The target is cytidylate kinase: MSPPMGVIMPRITISGHPGSGTSTLVSKLSEKYQWTTINGGQVFRDEASRRGLSLSDFGKLCSKDEAVDRELDNTLKTIIQENVIDIVESRLAGWWAYRLDSKCIRLWLQVSDEERANRVSSRENITFDLAFKENYERTNRDSKRYMKMYGIDPEQPEPYTHVVDATEIGTDEVFSRVVEILEASN

The starting binder is a nanobody, numbered sequentially along its chain: QVQLVESGGGMVQPGGSLRLSCAASGFTIKKYYMSWVRRAPGKGPEWVSTISLVLGATYYADSVKGRFTISRDNAKNTLYLQMNSLKPEDTALYYCARNLNASTDPSRMRHWGQGTQVTVSS

Co-folded model of the target and the binder:
Amino acid sequence: MSPPMGVIMPRITISGHPGSGTSTLVSKLSEKYQWTTINGGQVFRDEASRRGLSLSDFGKLCSKDEAVDRELDNTLKTIIQENVIDIVESRLAGWWAYRLDSKCIRLWLQVSDEERANRVSSRENITFDLAFKENYERTNRDSKRYMKMYGIDPEQPEPYTHVVDATEIGTDEVFSRVVEILEASN
Amino acid sequence: QVQLVESGGGMVQPGGSLRLSCAASGFTIKKYYMSWVRRAPGKGPEWVSTISLVLGATYYADSVKGRFTISRDNAKNTLYLQMNSLKPEDTALYYCARNLNASTDPSRMRHWGQGTQVTVSS
């Protein structure tokens, strides 16, 4: 079923740092609205499959070749531009939609560094200090790469239509707030 | 109304081939992850294969890899499963399913056809 004329696609991009709960939010929205979803991990797996490579071998290729990494981002940009997927979940999805002049809802799910570390430490059964250090180092490394490659700081508010702070609220309340955002835009 | 209608099942000898079809209506199959799922007698549902909506990447359960091929014809809005080198353990009711994401968990798939029976016996 094609979306009706006048429906903005994607309906929403959802971005946040690791440990922010974006995948849970996407799952709840997909179930409620029966919307299709894609995330960066699935783009990675689909591209590996298209090339006939294992995930491990494709991962090695990506680590050695910046052009392959750009190809994955270009695939995500194409997905947004072609109005095919209802929900696009990626750290830079909001930036891509914004730069493509998409009128979709572009959500940043904000969770404090401390709370993200708490969530990761609980999920992976590691200490808070280790989770915090690993998140901080990964976030800094990724931010340097995005700035170098694209001139993007993923946390800058410029591309986002909405920011929801989920530091002190649970997944059901986050879901309810985002449903209100989606229904108000109609 | 979303509808999925499977066809092409039948009885075949071990080593034989069958091609299943799934005619979709009420939606455009290229905009969804489409899967084949089978249910052998007395067993729960088993994921068989998925084709990805955007890139058309294909995925297979280990038990069928190399023998089965999923494909689609977007102009006919139809999903296919080519089954070669069939074995008695492939005997099952085969369903076409529409997915919202790449999950291979049949319990998360909401739209199913009625199924088409494949029987592999000597």

All structures here are modeled, so every effect on binding is a prediction rather than a measurement.

## Variant 1: L100->F

In silico, L100->F in the binder's CDR3 loop should lower affinity for the target. Both residues rest against the target's Q34, W35 and T36 and form a backbone-to-backbone hydrogen bond with T37, so the contacts don't explain the loss. The starting design remains the template, meaning the best design so far, on which each variant is built.

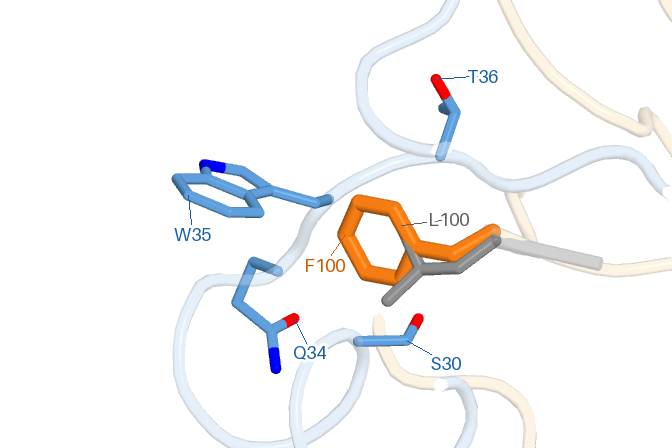
L100->F beside target residues Q34, W35 and T36, with the old side chain in gray, the new one in orange and the target's residues in blue. Throughout, dashed lines are the polar contacts of just the one model drawn; some don't hold up in repeat predictions, and the text doesn't count them.

## Variant 2: K31->F, V54->A, L55->F

With K31->F in CDR1 and V54->A and L55->F in CDR2, the binder likely ranks above the template. K31 only grazes the target's T36 and V84, whereas F31 settles against E82 and V84. CDR2 loosens: V54 lies against the target's I79 and L55 against D46, R50 and T75, but A54 just brushes T75, and F55 skims E47, R50 and T75.

The whole binder also shifts. Its Y32 gains a hydrogen bond to the V84 backbone and contact with I85, and its Y33 meets I38. Hydrogen bonds from Y33 to the target's T37 and from S52 to its D46 disappear, as does L53's contact with I85. The new ring at 31 plausibly helps, though no replacement is tested alone here. All three carry forward.

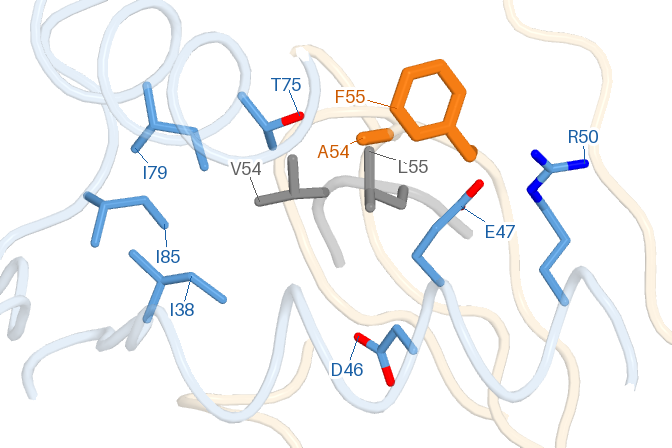
L55->F and V54->A among target residues including D46, E47, R50, T75 and I79.

## Variant 3: F31->Y

Compared with the template, F31->Y is predicted to reduce affinity sharply. F31 sits against the target's E82 and V84, but with tyrosine the binder cannot be placed reliably. The only addition is a hydroxyl, which suggests that this spot has little tolerance for extra length or polarity at the ring's tip. F31 stays.

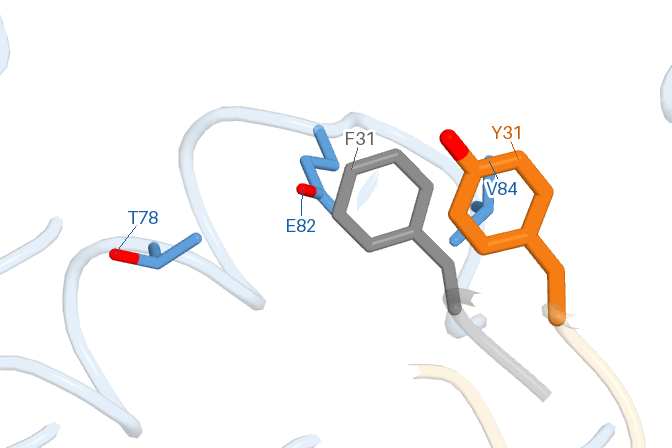
F31->Y near the target's T78, E82 and V84.

## Variant 4: Y32->R

In the model, Y32->R in CDR1 should weaken binding. Arginine keeps tyrosine's hydrogen bond to the backbone of the target's V84 and leans on that residue, but gives up the contacts with T36 and I85. The ring's fit may therefore matter more than the hydrogen bond. The template is unchanged.

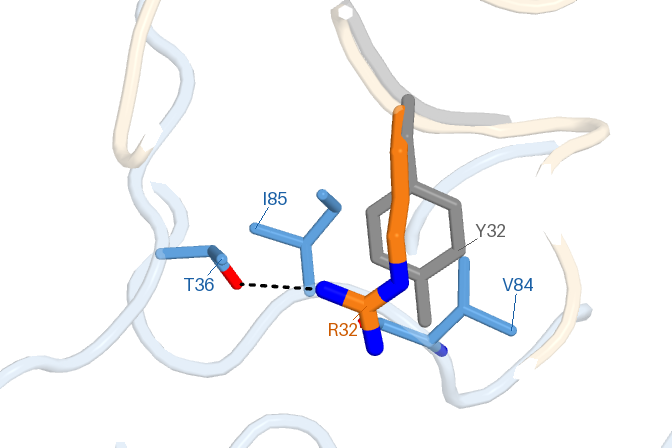
Y32->R with the target's T36, V84 and I85.

## Variant 5: R98->K

With R98->K in CDR3, the binder likely ranks alongside the template. Either side chain makes only glancing contact with the target's T36, so exchanging one positive residue for another probably changes little at the interface. R98 is retained.

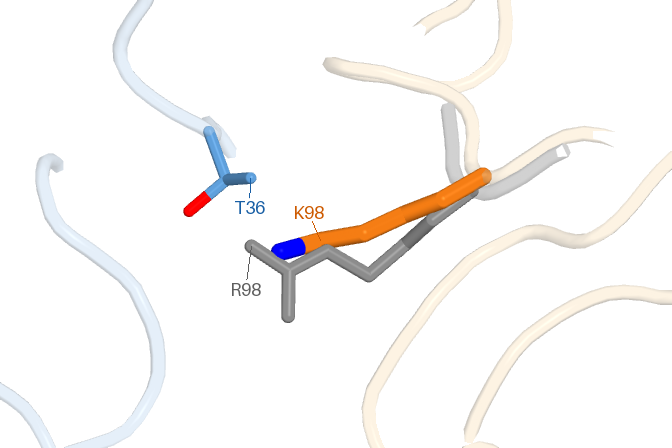
R98->K next to the target's T36.

## Variant 6: F31->L

F31->L is predicted to bring affinity far below the template's. Leucine still lies against the target's E82 and V84, so the contacts alone don't account for the drop. One reading is that a broad, flat ring covers this surface better than a smaller, branched side chain, and that being hydrophobic is not enough. The template keeps F31.

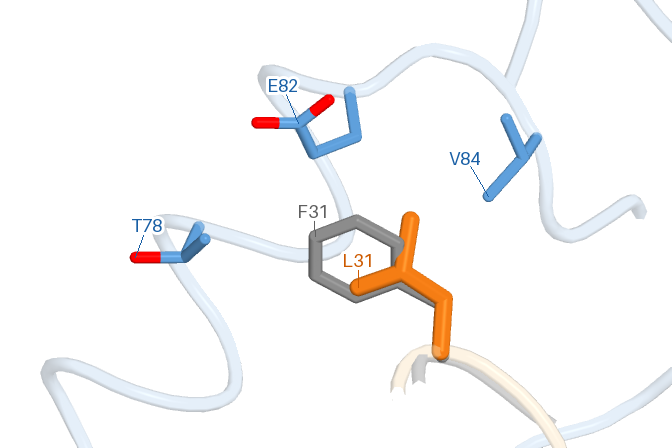
F31->L alongside the target's T78, E82 and V84.

## Variant 7: F55->Q, R108->K, R110->H

In silico, F55->Q together with the CDR3 replacements R108->K and R110->H should lower affinity greatly. In the template, F55 skims the target's E47, R50 and T75, R108 forms a salt bridge with its E31, and R110 hydrogen-bonds to its Q34. The variant yields no trustworthy complex, so the damage can't be traced to any one change, and none is kept.

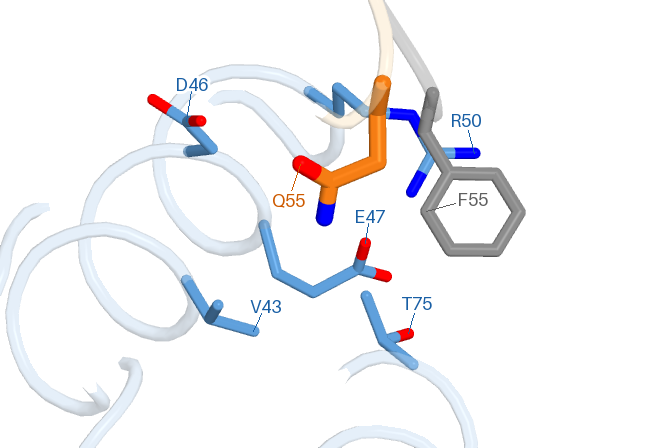
F55->Q amid target residues including D46, E47, R50 and T75.

## Variant 8: N101->T

With N101->T in CDR3, the binder likely ranks far below the template. N101 rests on the target's T37, while the threonine variant has no dependable placement. Threonine branches close to the backbone and might disturb the loop where neighboring L100 pairs with T37, though that is conjecture. N101 stays.

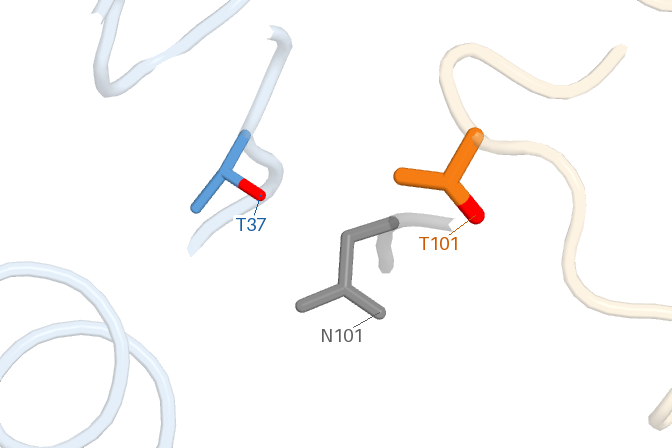
N101->T by the target's T37.

## Variant 9: T28->W, F55->H, Y59->W

The combination of T28->W in CDR1 with F55->H and Y59->W in CDR2 is predicted to reduce affinity steeply. In the template, T28 has no consistent partner and F55 only light contacts, but Y59 hydrogen-bonds to the target's D46 and lies against S49. Losing that hydroxyl could be costly, but the variant's position on the target is uncertain and the effects can't be separated. The template stands.

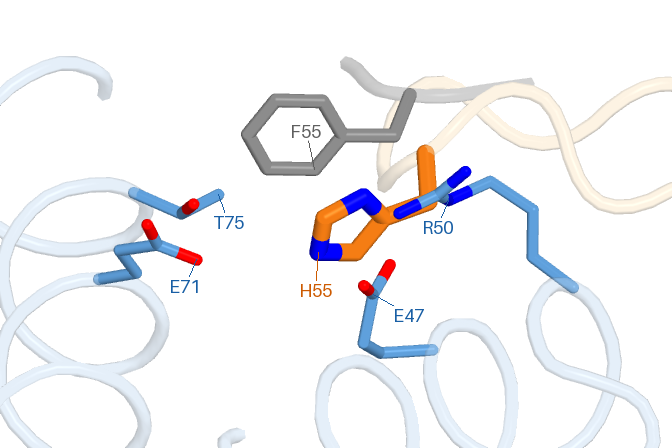
F55->H near the target's E47, R50, E71 and T75, with the variant laid onto the template's pose.

## Variant 10: Y32->F

In silico, Y32->F should raise affinity for the target. Removing the hydroxyl costs the hydrogen bond to the backbone of the target's V84, yet the ring keeps T36 and I85 and now nestles against V84 too.

Taken with Y32->R, this suggests that the largely nonpolar patch rewards a well-seated ring more than a polar bond. A hydroxyl must shed water to enter an interface, and its new hydrogen bond doesn't always repay that cost. F32 joins the template.

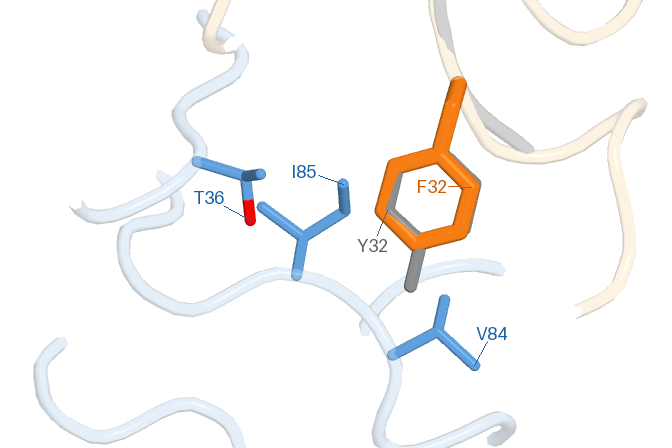
Y32->F with target residues T36, V84 and I85.

## Variant 11: L100->H

With L100->H, the binder likely falls far below the template. L100 contacts the target's Q34 and pairs backbone to backbone with T37, whereas the histidine variant cannot be positioned with confidence. Since phenylalanine also loses ground here, the site may suit leucine's shape better than a ring, with histidine's polarity perhaps an added penalty. L100 remains.

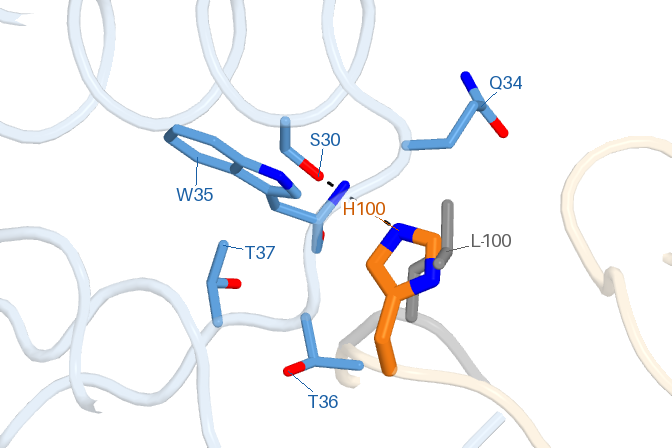
L100->H near the target's S30 and the stretch from Q34 to T37.

## Variant 12: T28->I, F55->W, Y59->H

Relative to the template, T28->I, F55->W and Y59->H together are predicted to reduce affinity severely. I28 firms up a faint contact with the target's M1. F55 by now lies against the target's E47, E71 and T75, and W55 trades T75 for L72. The binder's R110 also settles against Q34.

H59, however, loses tyrosine's hydrogen bond to the target's D46 and only grazes D46 and S49. That loss may outweigh the added contacts, although it isn't isolated. The variant is dropped.

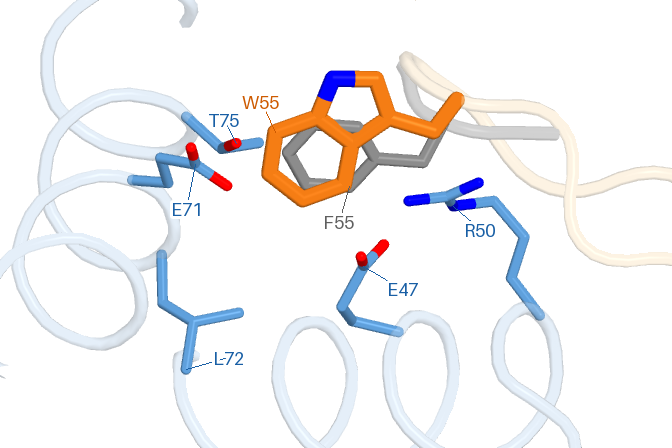
F55->W among the target's E47, R50, E71, L72 and T75.

## Variant 13: R108->K

In the model, R108->K should leave affinity about the same. Lysine preserves arginine's salt bridge with the target's E31, so a positive charge seems sufficient here. This hints that variant 7 suffers from its other replacements or their combination, though the template has since changed. R108 is kept.

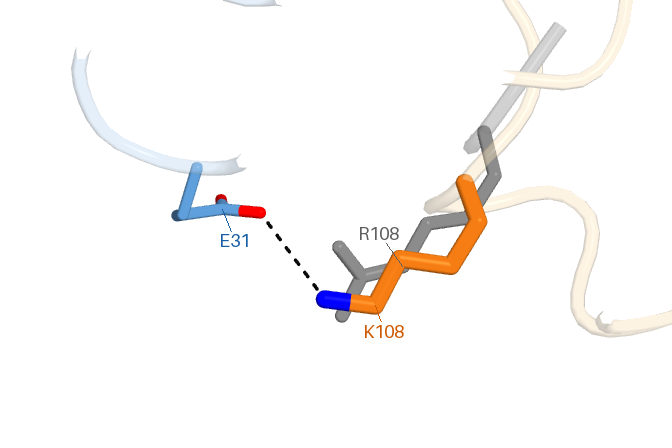
R108->K beside the target's E31.

## Variant 14: F32->L, F55->T, A57->Y

With F32->L, F55->T and A57->Y, the binder likely ranks far beneath the template. Smaller side chains replace the ring touching the target's T36, V84 and I85 and the ring touching its E47, E71 and T75. Meanwhile, a bulky tyrosine replaces the CDR2 alanine lying against the target's D46. Gaps and crowding are both plausible, but no reliable complex emerges to show either. Nothing carries forward.

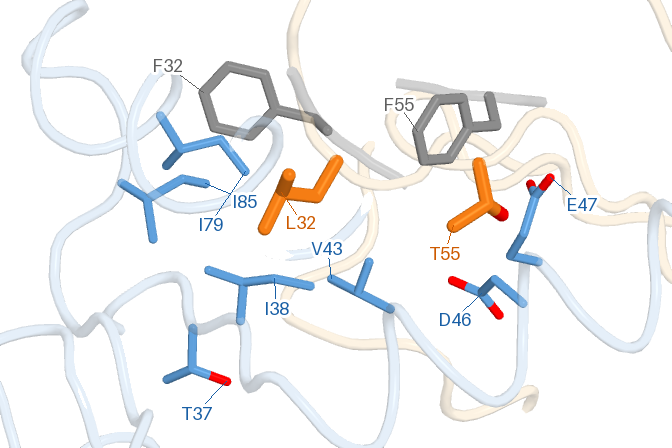
F55->T and F32->L, overlaid on the template's pose, with target residues including I38, D46, E47 and I85.

## Variant 15: F32->T, S52->K, F55->R

Together, F32->T, S52->K and F55->R are predicted to cut affinity drastically. The same two rings are removed, and a long lysine replaces the small CDR2 serine resting on the target's D46. Positive charges might seem a natural match for the target's acidic D46, E47 and E71, yet the model finds no convincing arrangement. Any attraction apparently fails to make up for the altered fit, and the template holds.

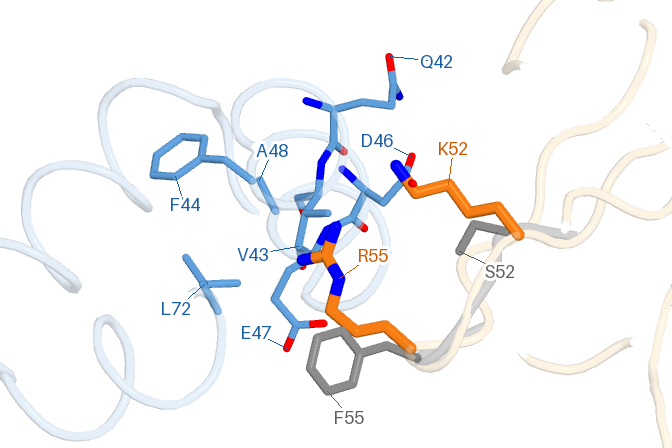
F55->R and S52->K, superimposed on the template's pose, with target residues including Q42, D46, E47 and L72.

## Variant 16: F27->Y, Y59->N, R108->I

In silico, F27->Y in CDR1 combined with Y59->N and R108->I should lower affinity by a wide margin. None of the new residues holds a lasting contact. Gone are F27's light touch on the target's M1, Y59's hold on D46 and S49, and R108's salt bridge with E31.

Elsewhere, the binder's F31, L53 and F55 gain the target's I79, V43 and V68 respectively, while Y33 stops resting on I38 and D46, and S52 on D46. A looser grip around D46 may contribute to the decline. These replacements are discarded.

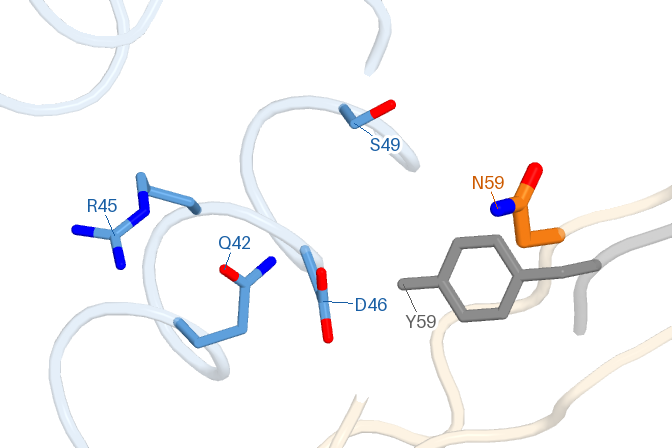
Y59->N near the target's Q42, R45, D46 and S49.

## Variant 17: A54->F

With A54->F, the binder likely ranks above the template. Alanine scarcely reaches the target's T75, while phenylalanine spreads across T75, T78 and I79 on one face of a helix. The ring probably fills space that alanine leaves open, meeting isoleucine and the nonpolar parts of the threonines. The binder's L100 also regains contact with the target's T36. F54 is kept.

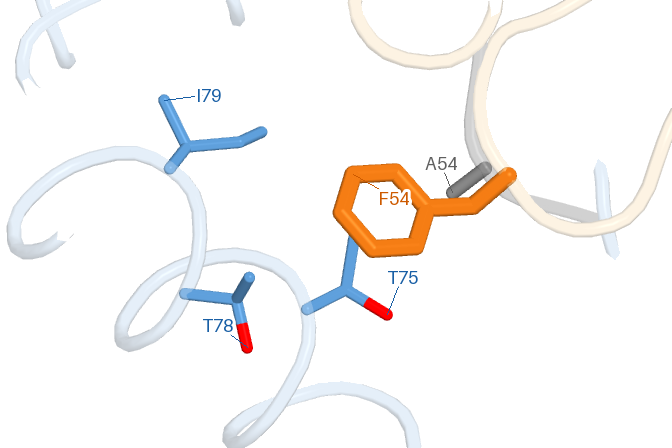
A54->F with the target's T75, T78 and I79.

## What the predictions favor

The best design carries K31->F, Y32->F, V54->F (by way of alanine) and L55->F. It is predicted to bind far better than the starting nanobody, and its interface is modeled with confidence.

Its sequence is: QVQLVESGGGMVQPGGSLRLSCAASGFTIKFFYMSWVRRAPGKGPEWVSTISLFFGATYYADSVKGRFTISRDNAKNTLYLQMNSLKPEDTALYYCARNLNASTDPSRMRHWGQGTQVTVSS

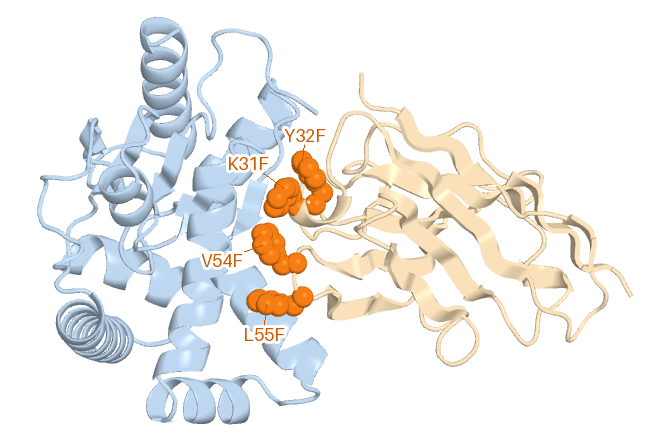
The whole final complex, with the target in pale blue, the binder in pale orange and side chains that differ from the start as orange spheres.

The predictions favor phenylalanine on the target's partly hydrophobic surfaces. In CDR1, F31 covers the target's E82 and V84, and F32 covers T36, V84 and I85. In CDR2, F54 covers T75, T78 and I79. Single replacements support each of these choices. The binder's L53 adds contact with I38 and I79, and its F55 meets E47 and E71, but neither is tested alone.

Around the target's D46, the favored design keeps Y33 and Y59 as hydrogen-bonding partners, with small side chains at 52 and 57. Every variant that alters 52, 57 or 59 fares much worse, though always with other changes present.

In CDR3, the predictions favor leucine at 100, whose backbone pairs with the target's T37, and asparagine at 101. Arginine and lysine appear interchangeable at 98 and 108. R108 bridges to the target's E31 in earlier templates and hydrogen-bonds to S30 in the final model, where R110 bonds to the target's Q34.

The models argue against tyrosine or leucine at 31, arginine at 32, phenylalanine or histidine at 100, and threonine at 101. Overall, they favor closely fitting nonpolar rings at 31, 32 and 54, with the hydrogen bonds to the target's D46 and the CDR3 backbone pairing left intact.